Biochemist: The target is a HicB-like antitoxin domain-containing protein from Pseudomonadota: MRYAIVIERAGNNFSGYVPDLPGCVATGATVEETETELLSAIQFHLEGLREDGVAAPAAESIVEYVFVPAQPCAPGDAPQAARP

The starting antibody Fv, numbered sequentially along its heavy (H:) and light (L:) chains, is: VH: QVQLQESGPGLVKPSETLSLTCTVSGGSISNGIIYWGWIRQPPGKGLEWIGSIDFNGKTYYNPSLKSRVTISVDTSKNQFSLKMNSMTAADTAVYYCARLNPLVGPDGKHYASFYFDYWGQGTLVTVSS VL: QSALTQPPSVSGAPGQRVAISCTGSSAYISPRTAVHWYQQLPRTAPKLLIYGNSERPSGVPDRFSGSQSGTSASLVITGLQPEDEADYFCQSYGYRNNVFVFGTGTKVTVL

Modelled complex:
Amino acid sequence: MRYAIVIERAGNNFSGYVPDLPGCVATGATVEETETELLSAIQFHLEGLREDGVAAPAAESIVEYVFVPAQPCAPGDAPQAARP
Amino acid sequence: QVQLQESGPGLVKPSETLSLTCTVSGGSISNGIIYWGWIRQPPGKGLEWIGSIDFNGKTYYNPSLKSRVTISVDTSKNQFSLKMNSMTAADTAVYYCARLNPLVGPDGKHYASFYFDYWGQGTLVTVSS
Amino acid sequence: QSALTQPPSVSGAPGQRVAISCTGSSAYISPRTAVHWYQQLPRTAPKLLIYGNSERPSGVPDRFSGSQSGTSASLVITGLQPEDEADYFCQSYGYRNNVFVFGTGTKVTVL
Repeated sequence: MRYAIVIERAGNNFSGYVPDLPGCVATGATVEETETELLSAIQFHLEGLREDGVAAPAAESIVEYVFVPAQPCAPGDAPQAARP
Repeated sequence: QVQLQESGPGLVKPSETLSLTCTVSGGSISNGIIYWGWIRQPPGKGLEWIGSIDFNGKTYYNPSLKSRVTISVDTSKNQFSLKMNSMTAADTAVYYCARLNPLVGPDGKHYASFYFDYWGQGTLVTVSS
Repeated sequence: QSALTQPPSVSGAPGQRVAISCTGSSAYISPRTAVHWYQQLPRTAPKLLIYGNSERPSGVPDRFSGSQSGTSASLVITGLQPEDEADYFCQSYGYRNNVFVFGTGTKVTVL
């Protein structure tokens, strides 16, 4: 089973979280370290659920990178504001 | 530092909907590990968690209240909000907004836990005819 | 019924030690969970006092300490001061069902 993870820069280090496992977080000095610590946090969390006889939450979250094409300036118009 | 401020009416008629907003300053609401919560305290009584929300709008509610509660977030205004339907006298309380910080376990311990590290001042909501 | 139970009140003279218990089921207090504590001075919002069982945020005096064992947690105040007269609440998070629970609250009276 695979859980989606998200890693963000947090000042001088990185923090990571698991969208489908609230409160399951880790930090690290690098992205690689944070991923490693986050794997450990996931395993600890799932072990606790198993001990309590509780089914693990489904891995329902999907995280994707999408291409956002550059927006050209319209001829003769003011520059177009960036879109989300 | 992060500051939270509740706003909304102090008086609500029975059966009507309470609407409160929490404005966050001194920090961004758009942080993937931080949750934002609503808590209430009836006069002279204990604290009751109402619900929480992340910046993407994923919500968790107290099961005893969830049929009448909606929490929402507006990242462009750095605000999150509470709506509670069908208010009764039993809902008279001080309402707090607060920031939920996840516990990052020291020394390789990994707790699944959250604590409320910053609180608003609270706003009294009275339910009365 | 509250998921976390505290004594309704405790008291002590200035300089004495008081302890506040917080008990619950293993769903909320266990080796895999953590208990957090809040101080609420009269007519003010709660303030974080202890997190992660025993950690003090900046500005909290070291006469406040916390611990957890089994299905029980404890907040200890040593060298009790008049300004410690307040309500104290424990809090936990149920990772099984994503529920936050507060203890029933304890009033500390300084004699």

Structural biologist: Every structure and change in binding here is computed, not measured.

Biochemist: The first trial is H:Y35F + H:A112P. Does it bind better or worse than the start?

Structural biologist: Worse, by prediction. H:A112 grazes the target's P22, G23 and H45, whereas proline meets F44. H:F35 brushes G23 instead of P22. The binder shifts and H:H110 loses target F44, but either mutation could be responsible.

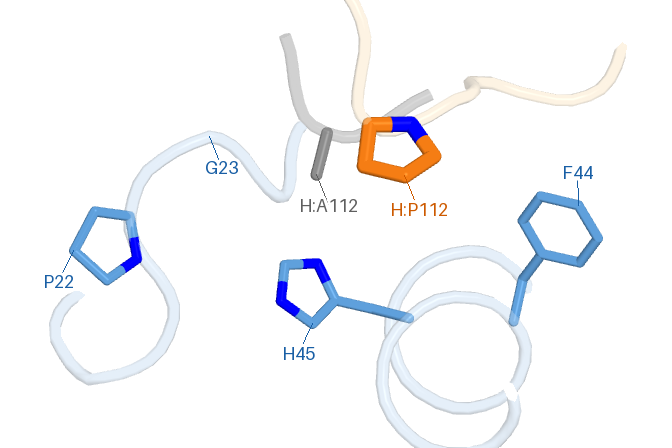
H:A112P near P22, G23, F44 and H45, with the old side chain gray, the new one orange and target residues blue. Throughout, dashed lines are the polar contacts of just the one model drawn; the text follows the consensus of the predictions, so the two can differ.

Biochemist: What's the effect of H:Y35N + L:R96L?

Structural biologist: Strongly negative in the prediction, with no reliable placement on the target. L:R96 originally lies against target D52 and V54. Leucine may suit that acidic spot poorly, though H:35 also loses its ring near P22.

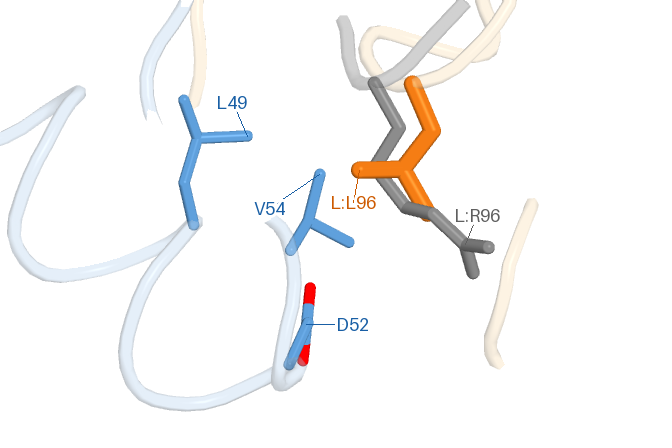
L:R96L with target L49, D52 and V54.

Biochemist: If the start acquires H:V104G + L:Y93F, which way does binding move?

Structural biologist: Downward, most likely, and the modelled placement is uncertain. Glycine removes the side chain covering target V25 and T27, while phenylalanine drops a hydroxyl near P22. Either loss could matter.

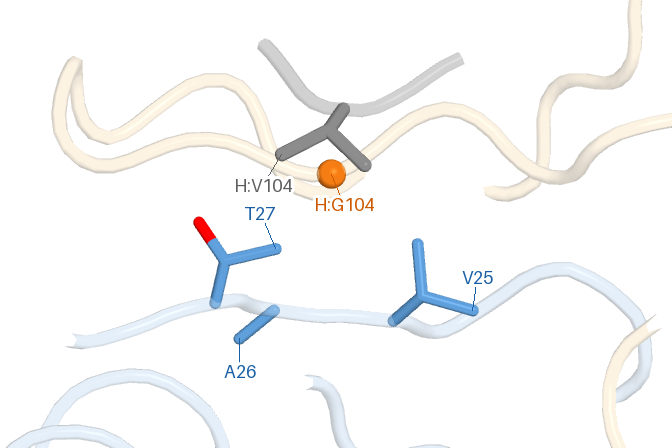
H:V104G with target V25, A26 and T27.

Biochemist: Is H:I33T + L:R32G better or worse?

Structural biologist: Far worse, as predicted, without a trustworthy pose. H:I33 rests on target Y17 and V25. L:R32 hydrogen-bonds to the backbone of target F44 and forms salt bridges with E47 and E51. Glycine can supply neither side-chain interaction, though threonine's greater polarity may also hurt.

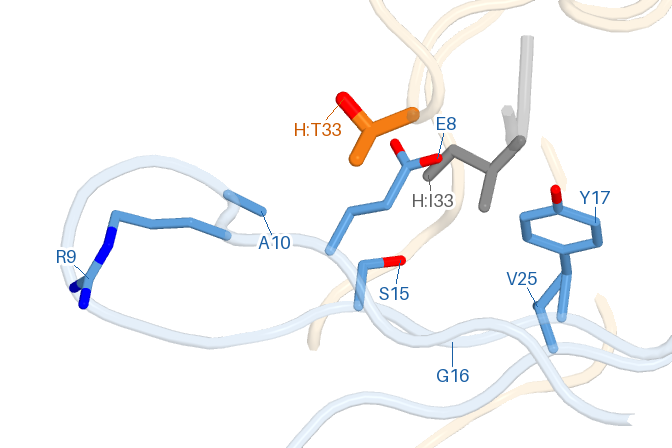
H:I33T with surrounding target residues, including Y17 and V25.

Biochemist: What effect does H:Y60L + H:A112S have?

Structural biologist: A positive one, computationally, making this the best design so far. Leucine keeps the contact with target P22. Serine turns a glancing touch into a hydrogen bond with target H45, plausibly because it adds a hydroxyl with little bulk. L:Y93 also bonds to P22's backbone, while L:R32 loses its E47 salt bridge. The two mutations share the credit.

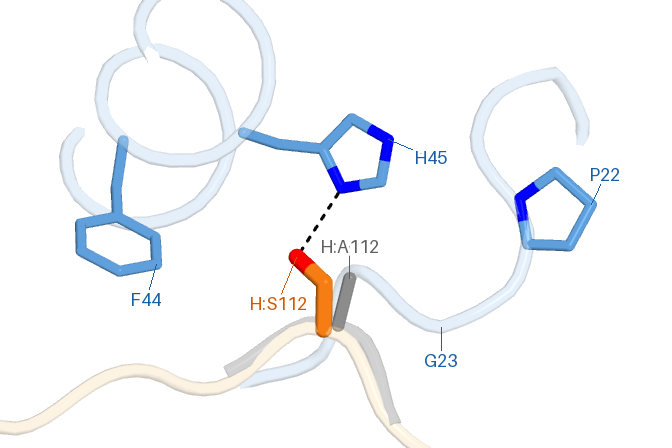
H:A112S with target P22, G23, F44 and H45.

Biochemist: Suppose that design acquires H:P102G + L:R96P. Where does binding go?

Structural biologist: Sharply downward, most likely; no dependable pose emerges. H:P102 sits against target V25, and L:R96 against L49, D52 and V54. Besides removing those side chains, the mutations may loosen one loop and constrain the other.

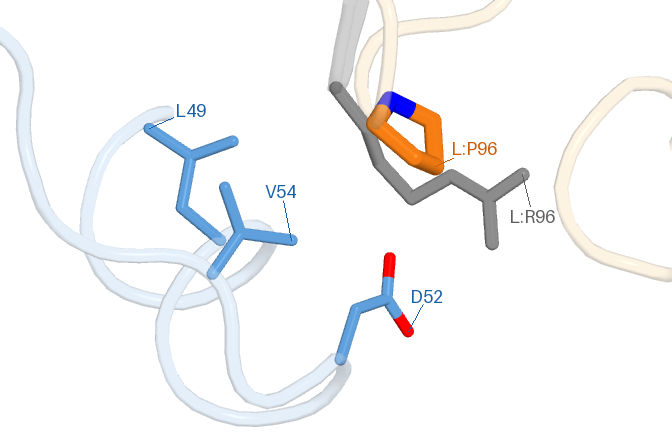
L:R96P, laid onto the earlier pose, with target L49, D52 and V54.

Biochemist: Would H:S112M + H:S113R bind better or worse?

Structural biologist: Much worse, the prediction says. Methionine touches target G23 and H45 but gives up the hydrogen bond. H:S113 skims G23, and arginine there finds no lasting partner. H:K58 and H:L60 both leave target P22, suggesting that the added bulk fits badly.

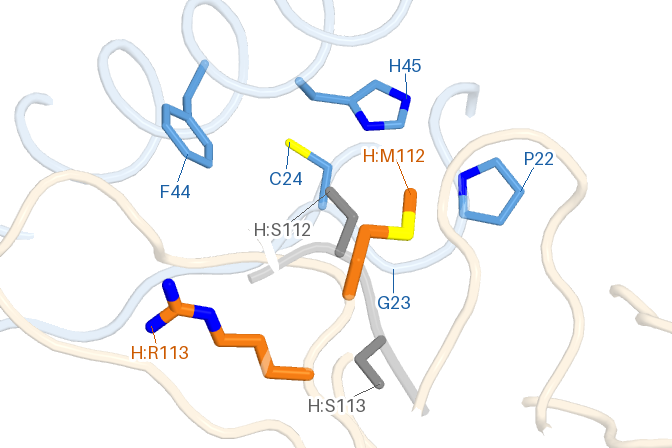
H:S112M + H:S113R with target P22, G23, C24, F44 and H45.

Biochemist: What's the effect of H:L103M?

Structural biologist: Neutral, by prediction, so we keep leucine. Both side chains only brush target V25, which probably explains why one hydrophobic residue serves as well as the other.

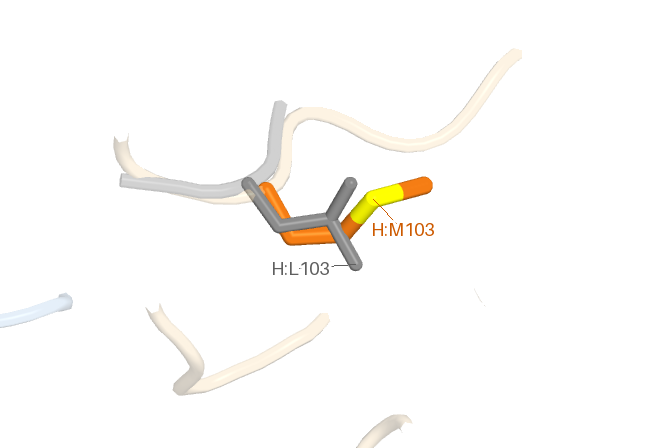
H:L103M, with no target residue close enough to be drawn.

Biochemist: Which way would H:H110F move binding?

Structural biologist: Probably nowhere, so histidine stays. It hydrogen-bonds to target S40 and lies against A41 and F44, whereas phenylalanine merely grazes F44. Neighbouring H:Y111 picks up F44 and G48, perhaps compensating.

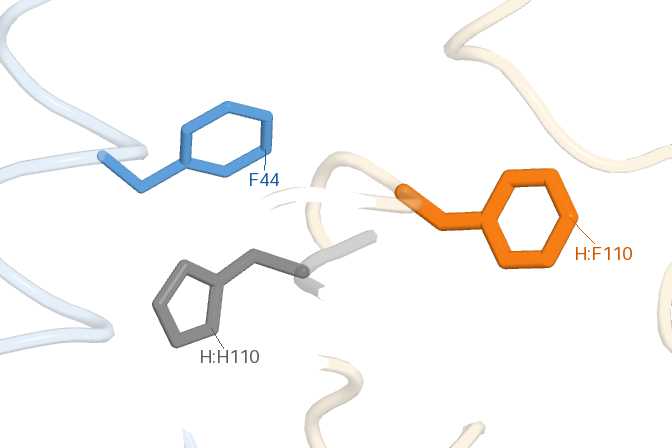
H:H110F with target F44, the old binder laid onto the new pose.

Biochemist: Is H:V104Y + H:G108S better or worse?

Structural biologist: Better; predicted binding improves, and this becomes the best design so far. Tyrosine keeps valine's contacts with target V25 and T27, adds A26 and hydrogen-bonds to S15. A broad ring with a polar tip seems to suit these strands. H:S108 bonds to target E37, which glycine hardly reaches. Either or both could supply the gain.

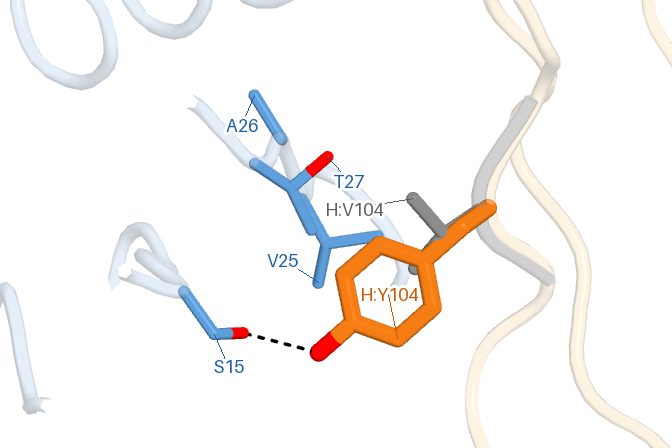
H:V104Y with target S15, V25, A26 and T27.

Biochemist: What's the effect of H:Y104S + L:Y93R on that design?

Structural biologist: Very negative, as modelled. Serine keeps only target T27, losing S15, V25 and A26. Arginine abandons the tyrosine's contact and backbone hydrogen bond with target P22, just skimming G23 and H45. The binder shifts, plausibly because two aromatic supports go at once.

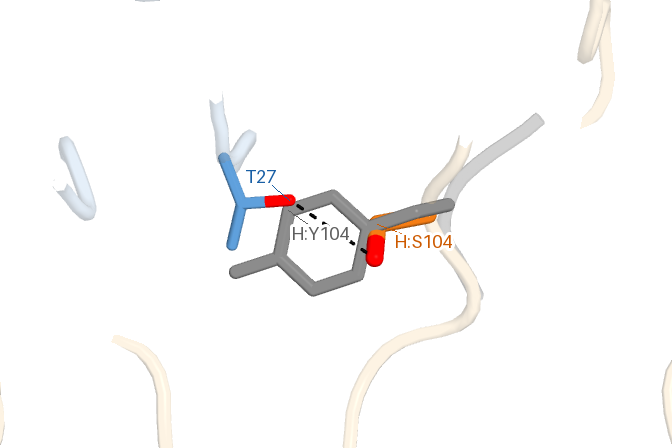
H:Y104S with target T27, the old binder laid onto the new pose.

Biochemist: With H:L103K + H:H110S, which direction does binding take?

Structural biologist: Steeply downward, most likely. Lysine, like leucine, only grazes target V25. Serine loses histidine's S40 bond and its fit against A41 and F44. The bonds from H:Y104 and H:S108 disappear too. Since phenylalanine is tolerated at H:110, a ring may matter there, although the new charge could also be to blame.

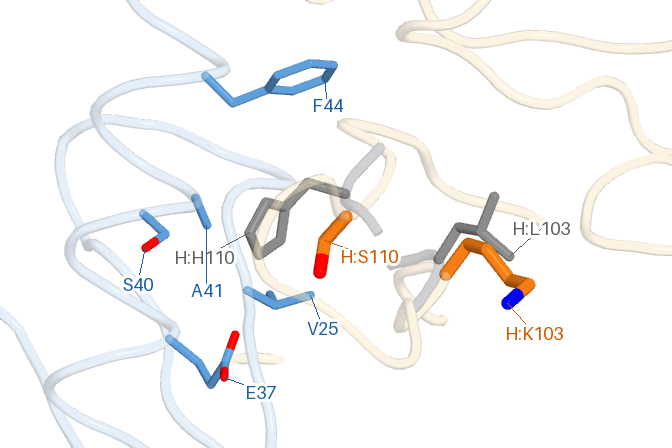
H:L103K + H:H110S with target V25, E37, S40, A41 and F44.

Biochemist: Does H:Y35D + H:L60S bind better or worse?

Structural biologist: Far worse in the prediction, which cannot settle on a pose. H:L60 lies against target P22, with H:Y35 at its edge. Small polar replacements probably cover that nonpolar ring poorly.

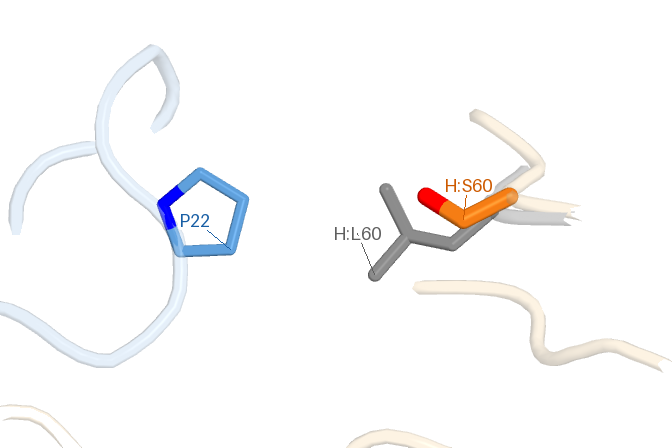
H:L60S, laid onto the earlier pose, with target P22.

Biochemist: What's the effect of L:Y95R?

Structural biologist: Negative, by prediction. Arginine keeps tyrosine's contacts with target H45, G48 and L49, and replaces its D52 hydrogen bond with a salt bridge. However, H:Y104 and H:S108 lose their hydrogen bonds. Perhaps a flat ring seats the binder better on this helix; the local contacts alone don't explain the drop.

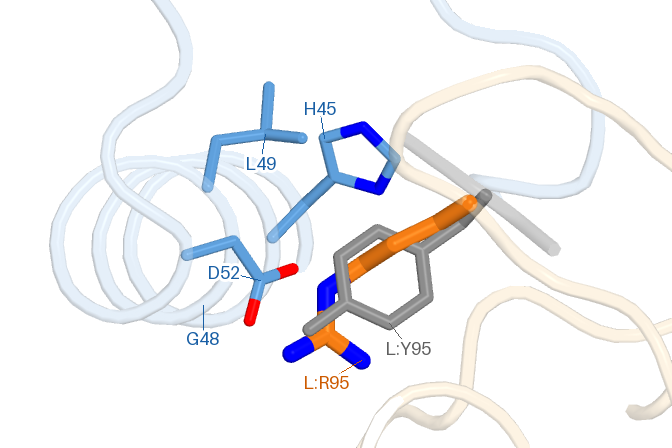
L:Y95R with target H45, G48, L49 and D52.

Biochemist: Where would L:Y93P take binding?

Structural biologist: A long way down, most likely, with no credible pose. Tyrosine touches target P22 and hydrogen-bonds to its backbone. Proline cannot donate that bond and may distort the loop.

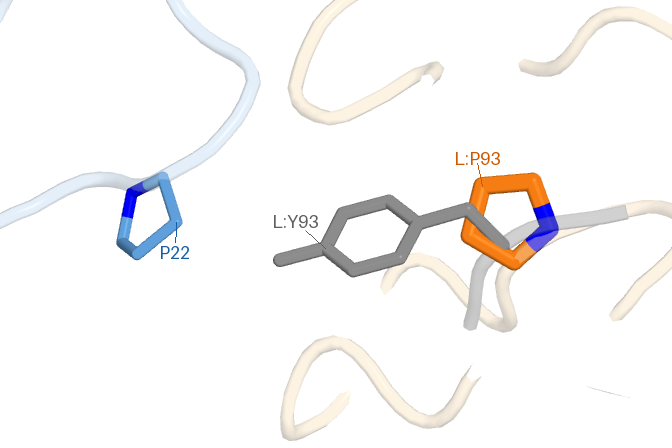
L:Y93P, laid onto the earlier pose, with target P22.

Biochemist: And is H:I33P better or worse?

Structural biologist: Better, as predicted, so it is kept. Isoleucine at this stage touches only target Y17, while proline reaches both Y17 and V25. Its compact, nonpolar ring may fit this patch and steady the loop. L:R96 gains contacts with target L49 and D52, although L:Y95 loses its D52 bond.

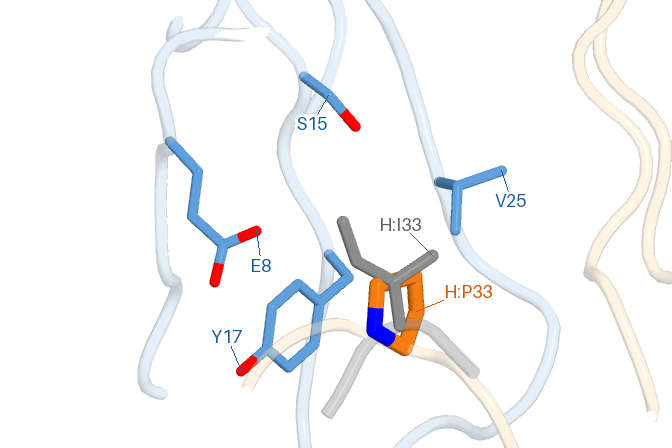
H:I33P with target E8, S15, Y17 and V25.

Biochemist: Which design is best overall?

Structural biologist: The one carrying H:I33P + H:Y60L + H:V104Y + H:G108S + H:A112S. It has a confidently modelled interface and is predicted to bind far better than the start: VH: QVQLQESGPGLVKPSETLSLTCTVSGGSISNGPIYWGWIRQPPGKGLEWIGSIDFNGKTLYNPSLKSRVTISVDTSKNQFSLKMNSMTAADTAVYYCARLNPLYGPDSKHYSSFYFDYWGQGTLVTVSS VL: QSALTQPPSVSGAPGQRVAISCTGSSAYISPRTAVHWYQQLPRTAPKLLIYGNSERPSGVPDRFSGSQSGTSASLVITGLQPEDEADYFCQSYGYRNNVFVFGTGTKVTVL

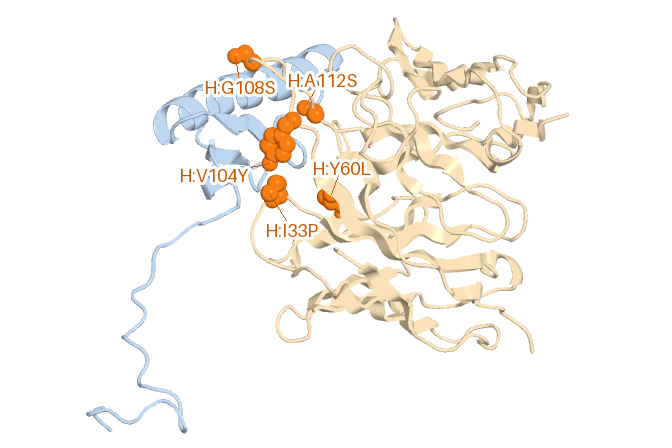
The final complex, with the target pale blue, the binder pale orange and side chains that differ from the start as orange spheres.

Biochemist: So what does this target want from a binder?

Structural biologist: The predictions favor nonpolar cover on two patches. Target Y17 and V25 to T27 take prolines at H:33 and H:102 and tyrosine at H:104. Target P22 is surrounded by H:Y35, H:L60, H:F114 and L:Y93, which also bonds to its backbone.

On the helical surface, they favor small hydrogen-bonding serines at H:108 and H:112, facing target E37 and H45, and rings at H:110 and L:95. Arginines at L:32 and L:96 complement target E47, E51 and D52.

They disfavor proline at L:93 and arginine at L:95, even with its salt bridge. On the less certain evidence of paired mutations, they also argue against bulk at H:112 and H:113, shrinking H:104 or H:110, small polar residues around P22, and removing either of those two light-chain arginines.